The target is the thioesterase PaaD.

Target sequence: MSTGSITAREMFDADQASQALGIEISELAPGSATVTVTVGETMVNGHGITHGGYVFLLADTAFALACNGYEDSAVAARADIRFLRPTRLGDTLTAVATEKARGGRSGIYDVTVRNGNTVVAEFRGDSRTITR

Starting binder: GERLVDEYVVPKSEAREKAAYLARAPNKGDYVLPYFPDGFKVKRVRIEKLNDDYRKVIVEAER

The predicted pose of the binder on its target:
Amino acid sequence: MSTGSITAREMFDADQASQALGIEISELAPGSATVTVTVGETMVNGHGITHGGYVFLLADTAFALACNGYEDSAVAARADIRFLRPTRLGDTLTAVATEKARGGRSGIYDVTVRNGNTVVAEFRGDSRTITR
Amino acid sequence: GERLVDEYVVPKSEAREKAAYLARAPNKGDYVLPYFPDGFKVKRVRIEKLNDDYRKVIVEAER
Repeated sequence: MSTGSITAREMFDADQASQALGIEISELAPGSATVTVTVGETMVNGHGITHGGYVFLLADTAFALACNGYEDSAVAARADIRFLRPTRLGDTLTAVATEKARGGRSGIYDVTVRNGNTVVAEFRGDSRTITR
Repeated sequence: GERLVDEYVVPKSEAREKAAYLARAPNKGDYVLPYFPDGFKVKRVRIEKLNDDYRKVIVEAER
């Protein structure tokens, strides 16, 4: 009945998807995380507009770091996103995850994704710990 | 007997639906289910206030 617990930093350091995109952590604490990425050529369509899946991945990375800042490992149980503005090649996006509620094995996190001062997406993630 | 408790945190607008679902089909819930070990049966599902915006849905099982 066990899964190994690792720190949020260790989880991120082993995250090949995030590393390949150049996602970086600028702040990390239990229940909160800030990550950034600069939109590269592999993330855009033929008009230079970022595919929403990469915006989601950035937000999901922040969420995963925030909920894994405690002793028990946590996984996503539900996530949703609202895309508010397009982003483009060369934009630097910042995702800030903040814990909204936590109880038992469950947590709820909001992630705001910004391009400069402009909010470009809002994400909600529900987490569950997986160790007992 | 032996008693286990699990809980979920949900927005207040979702609490009644979540509680009703767990009362009928607790092992068909969210992502990390089924949860209770063999032999356990759900005896009670209740809602508690966590704060103005969120609720706890608490599932109690026994064997």

All structures and outcomes here are computed, with each substitution's effect inferred from a modelled interface rather than measured.

What does D6W/Y31M/Y35D do to the starting binder?

Result: Predicted affinity falls sharply, with no reliable placement on the target. Binder D6 makes salt bridges with target R105 and R128, which tryptophan cannot replace. The loop tyrosines Y31 and Y35, resting against target V75 and R105, go too, so the blame is shared.

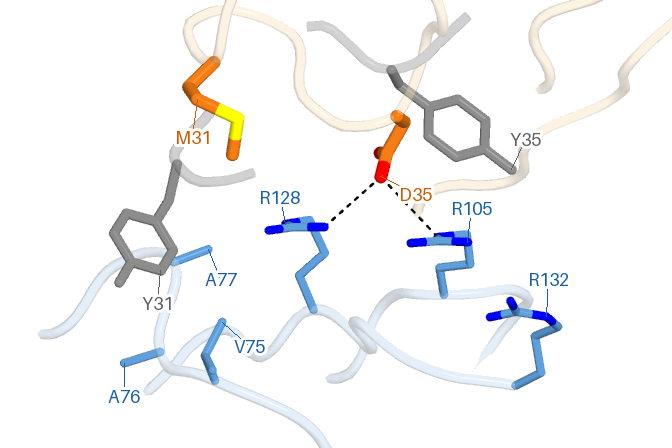
Y35D and Y31M near target V75, R105 and R128, with old side chains gray, new ones orange and target residues blue. Each close-up shows one of several predicted models, with close polar atoms joined by dashes; the discussion ignores those that don't recur across predictions.

How does Y8W/Y35A compare with the start?

Result: It ranks better and becomes the current lead. On the binder's first strand, W8 keeps the tyrosine's contact with target R128, offering the arginine a broader aromatic face. A35 trades contact with target R105 for a backbone hydrogen bond to R132, which binder D6 now also reaches. Either substitution could be responsible.

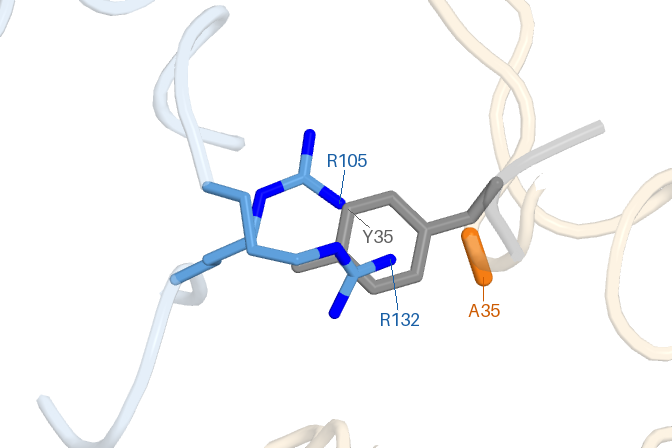
Y35A with target R105 and R132.

What happens with V5A/E7Q/Y54Q?

Result: This mutant is predicted to bind far worse, and its position is uncertain. Binder V5 only grazes the target, while E7 lies over target G103 and G104. Y54, on the third strand, covers target K100, A101 and I108 and hydrogen-bonds to R124, so losing its ring is a plausible cost.

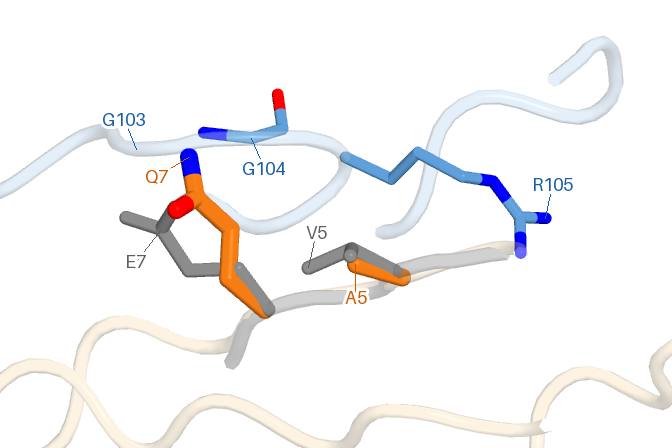
E7Q and V5A near target G103 and G104, overlaid on the earlier pose.

And D6W/P11F/P34D?

Result: It ranks far worse, with no convincing docking. Both binder prolines are marginal contacts, though they may shape the backbone. Tryptophan again removes the charge that pairs D6 with target R105, R128 and now R132.

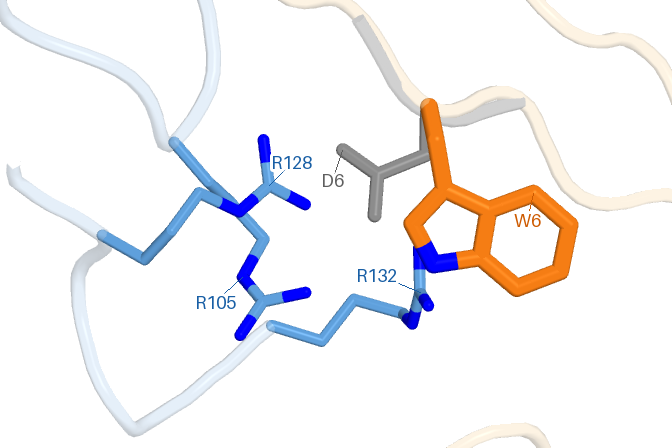
D6W with target R105, R128 and R132, overlaid on the earlier pose.

Where does L4Y/Y31I/Y54D land?

Result: Far below the current lead, without a dependable pose. Binder L4 is peripheral, and Y31 meets target V75. Y54D puts a short, charged group where a ring covered target A101 and I108, probably a poor match for that nonpolar patch.

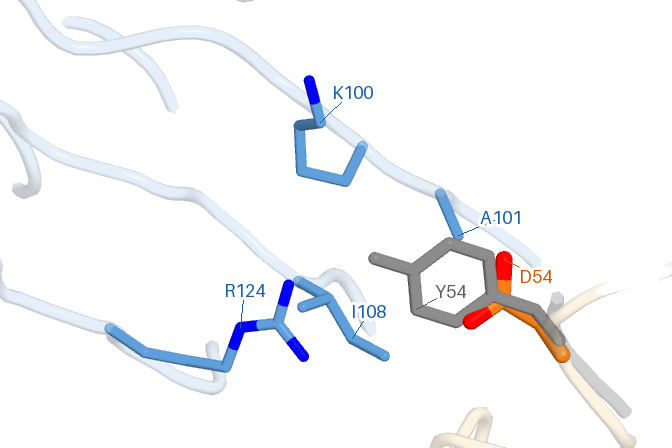
Y54D with target K100, A101, I108 and R124.

What about E7D/A35G/Y54F?

Result: Predicted affinity falls. Binder D7 keeps the backbone hydrogen bond to target R128 but no longer covers G103 and G104, and G35 loses its hold on R132. F54 retains the nonpolar contacts, but without a hydroxyl it cannot bond to target R124. A new contact between binder P11 and target I108 does not compensate.

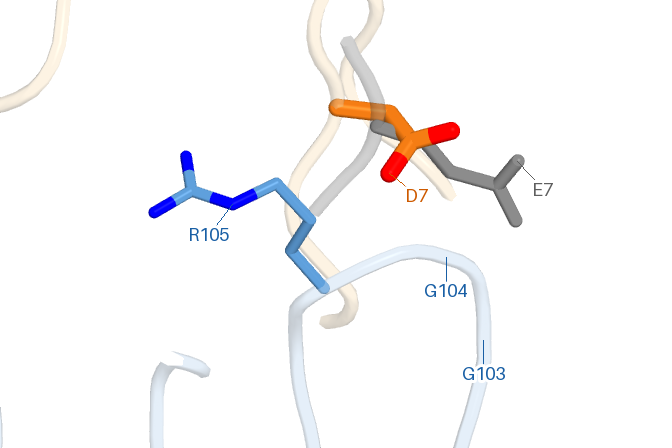
E7D near target G103, G104 and R105.

How does D6E/E7T/V9T fare?

Result: It ranks far worse and cannot be placed with confidence. Binder V9 sits against target A101, G103, S106 and I108. Threonine has a similar shape but brings a hydroxyl into that largely nonpolar site. Lengthening D6 and shortening E7 may also disturb the strand's fit.

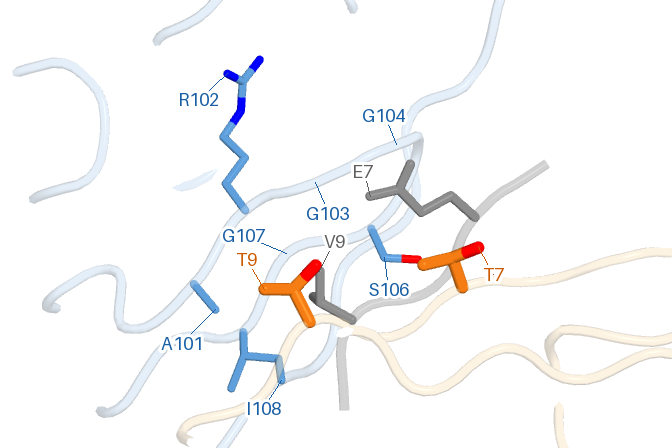
V9T and E7T along target A101 to G104 and S106 to I108.

What follows from E7Y/V9M/L33D?

Result: Predicted affinity rises, and this mutant takes over as the current lead. Binder Y7 covers target G103 and G104, whose lack of side chains leaves room for a ring, and hydrogen-bonds to the G104 backbone. Flexible M9 keeps valine's contacts, reaches target R102 and makes a backbone hydrogen bond to S106. In the loop, D33 exchanges leucine's contact with target I130 for salt bridges to R105 and R128.

The pose also shifts. Binder W8 gains target A77 and E14 pairs with R124, while the bonds to target R132 and Y54's contact with K100 disappear. No single substitution can be given the credit.

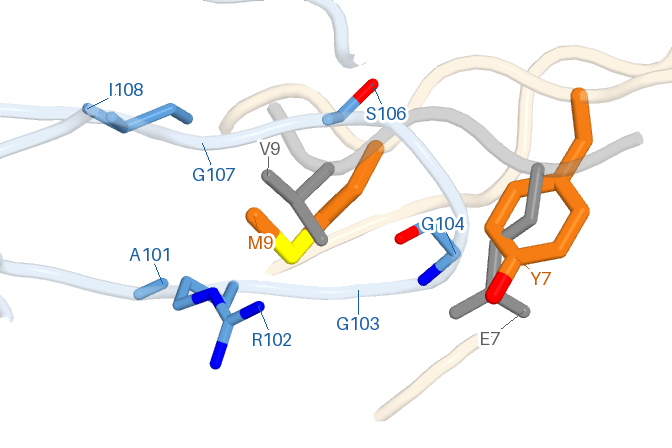
V9M and E7Y along target A101 to G104 and S106 to I108.

What is the effect of Y7I/W8T?

Result: The mutant is predicted to bind far worse, with no settled pose. Binder Y7 lies over the target glycines, and W8 against A77 and R128. Smaller, branched side chains probably cover these surfaces poorly, and isoleucine cannot supply the side-chain hydrogen bond.

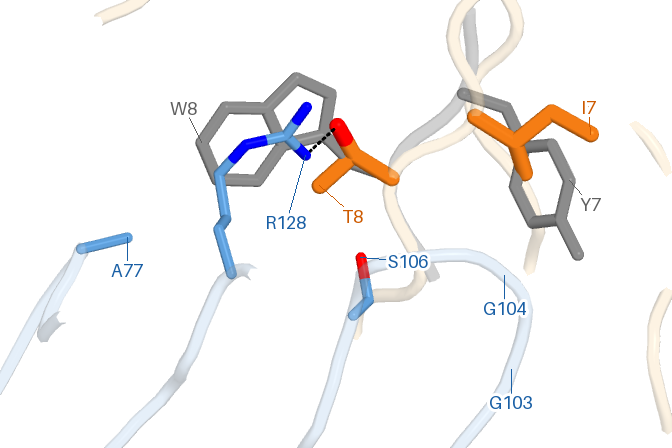
Y7I and W8T with target A77, G103, G104 and R128.

How does V10R/A35F rank?

Result: Far worse, and the docking is unreliable. Binder V10 only brushes target I108, but arginine brings positive charge toward an arginine-rich face. A35 now sits against target I130, where a ring might crowd the shifted pose.

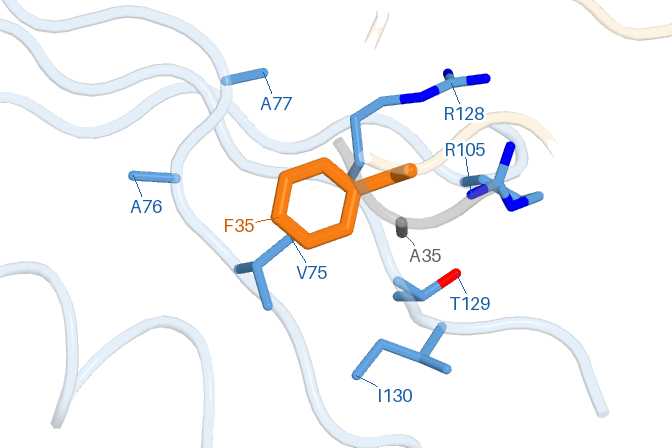
A35F near target R105, R128 and I130, overlaid on the earlier pose.

What does M9L/E14F change?

Result: Predicted affinity drops steeply, leaving no trustworthy pose. Leucine may not reproduce binder M9's reach across target A101 to G103, S106 and I108. On the binder's helix, phenylalanine removes E14's salt bridges to target R78 and R124, although it also relieves a like-charge approach to D126.

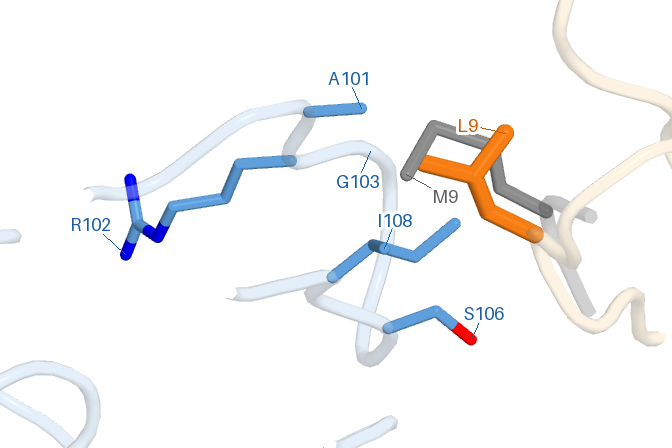
M9L with target A101, R102, G103, S106 and I108.

What comes of the loop substitutions F36Y/D38P?

Result: The mutant ranks better and is now the current lead. Binder residue 36 only skims target R105 before and after, and residue 38 makes no lasting contact. Binder A35 moves from target I130 to R105, D33 loses its bridge to R105, and P34 leaves A77. These contacts do not explain the gain, though proline may stiffen the loop.

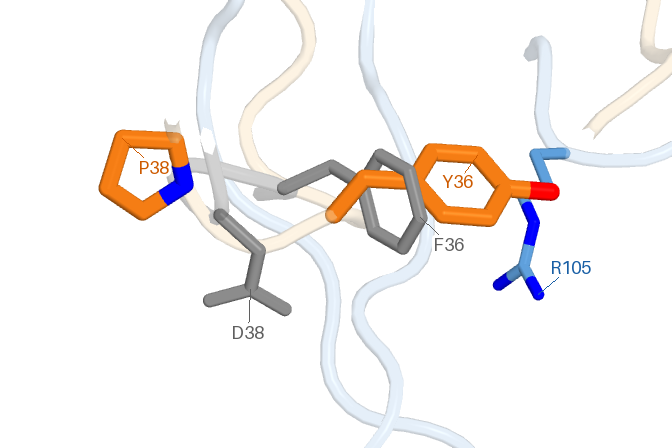
F36Y and D38P with target R105.

Where does P11W/E14T/A35W stand?

Result: It ranks far worse, with no clear placement. Binder P11 now nestles against target I108 and R124, and A35 against R105, so tryptophans may be too large here. Threonine also removes E14's bridge to target R124.

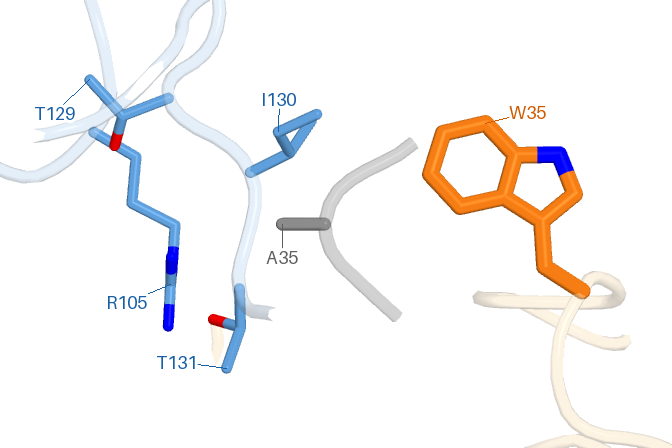
A35W near target R105 and I130, overlaid on the earlier pose.

And Y7E/W8F?

Result: It is predicted to bind worse. Binder E7 keeps the backbone bond to target R128 but loses the glycine contacts and the bond to G104. F8 still meets target R128 but no longer reaches A77. The loop also rearranges, with binder D33 regaining target R105 while P34 leaves V75 and R128. The larger rings appear to cover this surface better.

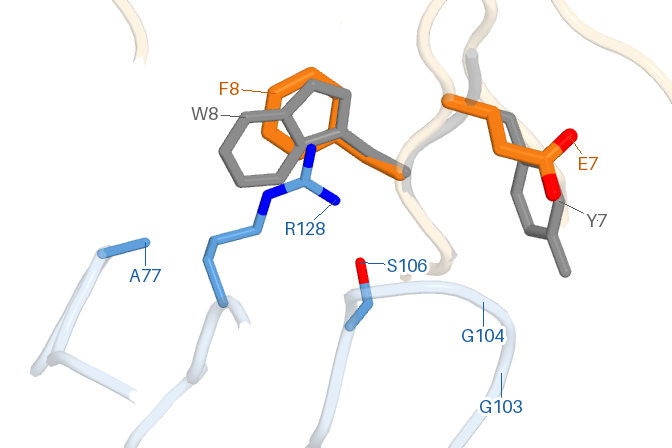
Y7E and W8F with target A77, G103, G104 and R128.

What does D6L/Y54Q do?

Result: Predicted affinity falls a long way, and the pose becomes uncertain. Leucine is close to binder D6 in size but cannot pair with target R105 and R128. Glutamine takes Y54's ring away from target A101 and I108. Either loss could be enough.

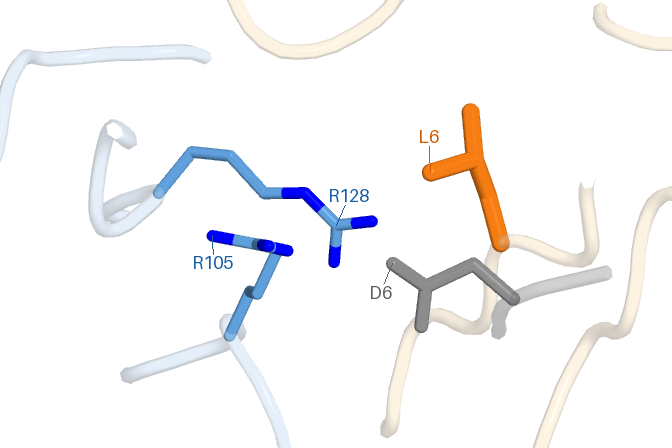
D6L with target R105 and R128, overlaid on the earlier pose.

How does D33E/Y36Q compare?

Result: It ranks far worse. Binder E33 keeps target R128 and adds a salt bridge to R105, while Q36 stays peripheral. Binder P34 swaps target R128 for A77, and A35 loses R105. These small shifts hardly explain so large a fall, but an extra salt bridge evidently guarantees nothing.

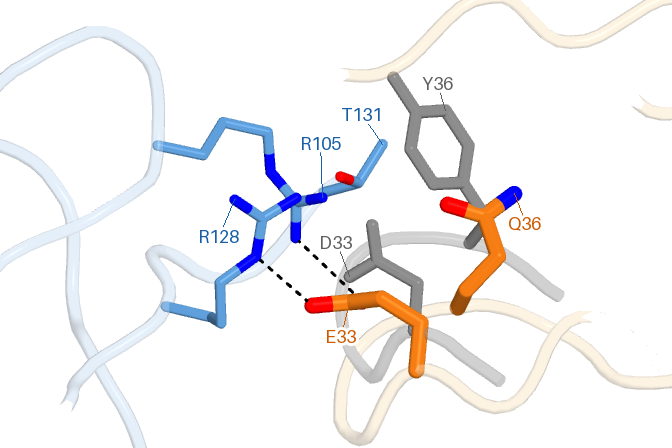
D33E and Y36Q with target R105, R128 and T131.

What happens with E14L/P34D?

Result: This mutant is predicted to bind far worse and has no reliable pose. Leucine removes binder E14's bridge to target R124. Aspartate replaces P34, which lies against target V75 and R128, and may both loosen the loop and put charge beside the valine.

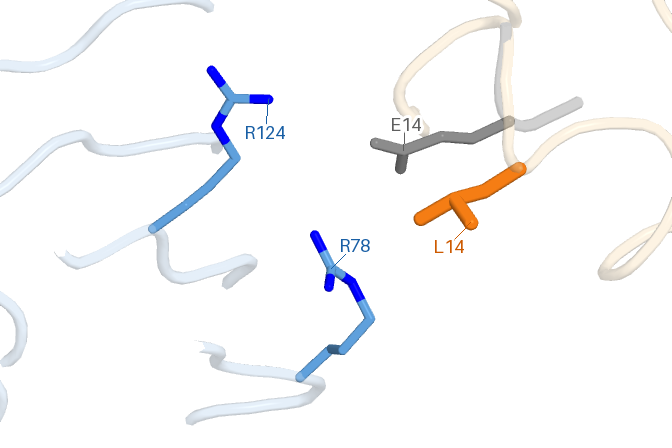
E14L with target R78 and R124.

How does Y7Q/Y31R/Y54R fare?

Result: It ranks far worse, without convincing docking. The binder loses the rings that cover target G103 and G104, and A101 and I108. Its new arginines may also be repelled, with position 31 lying close to target R128.

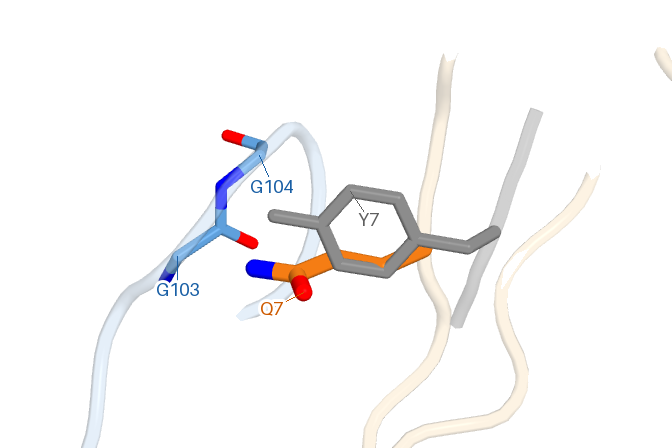
Y7Q with target G103 and G104.

What about D6E/P11E?

Result: Predicted affinity falls sharply. Binder E6 keeps the bridges to target R105 and R128, E11 pairs with R124, and D33 regains R105. However, proline's contact with target I108 is gone, as is A35's with R105. Added charge seems a poor exchange for close fit, although the longer side chain at position 6 could also contribute.

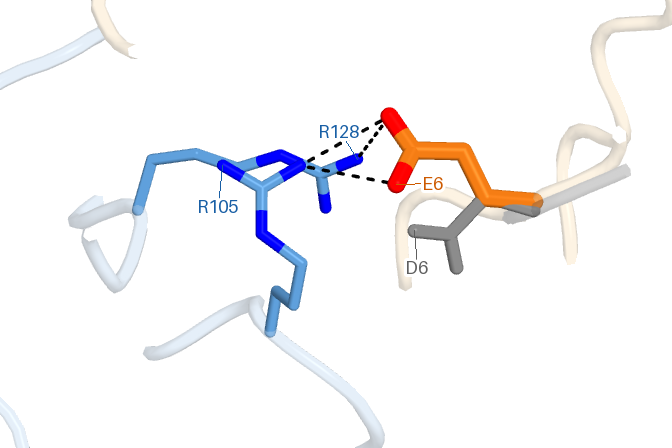
D6E with target R105 and R128.

The best design overall carries E7Y/Y8W/V9M/L33D/Y35A/F36Y/D38P. It ranks far better than the start, and its predicted interface is confident.

Final binder: GERLVDYWMVPKSEAREKAAYLARAPNKGDYVDPAYPPGFKVKRVRIEKLNDDYRKVIVEAER

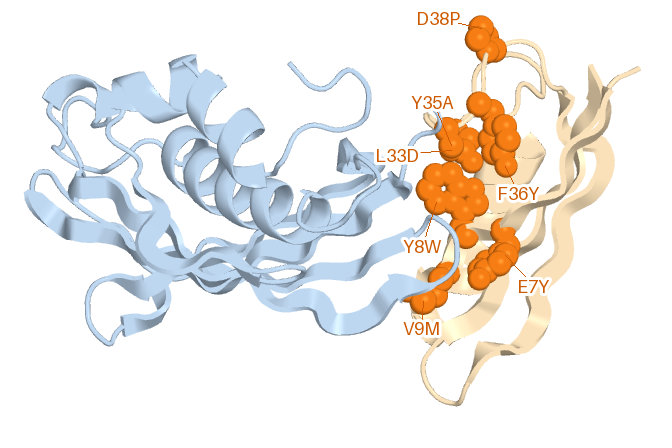
The final complex, with the target pale blue, the binder pale orange and side chains that differ from the start as orange spheres.

What does this target want from a binder? Substitutions always come in groups here, so each preference is an inference. The predictions favor a first strand that makes backbone hydrogen bonds to target S106 and R128. Along it, they favor aspartate at 6 for target R105 and R128, tyrosine at 7 over G103 and G104, tryptophan at 8 against A77 and R128, and methionine at 9 reaching A101 and I108.

Around that strand, they favor binder P11 and an aromatic residue at 54 against target I108, and E14 paired with target R124. In the loop, they favor D33 beside target R128, compact P34 and A35, and the Y36/P38 pair, whose benefit may be indirect.

The predictions argue against removing the acids at binder positions 6 and 14, shrinking the rings at 7 and 8, replacing the ring at 54 with a polar or charged side chain, and bringing more arginines to this face. Even extra salt bridges accompany worse rankings when nearby close contacts are lost.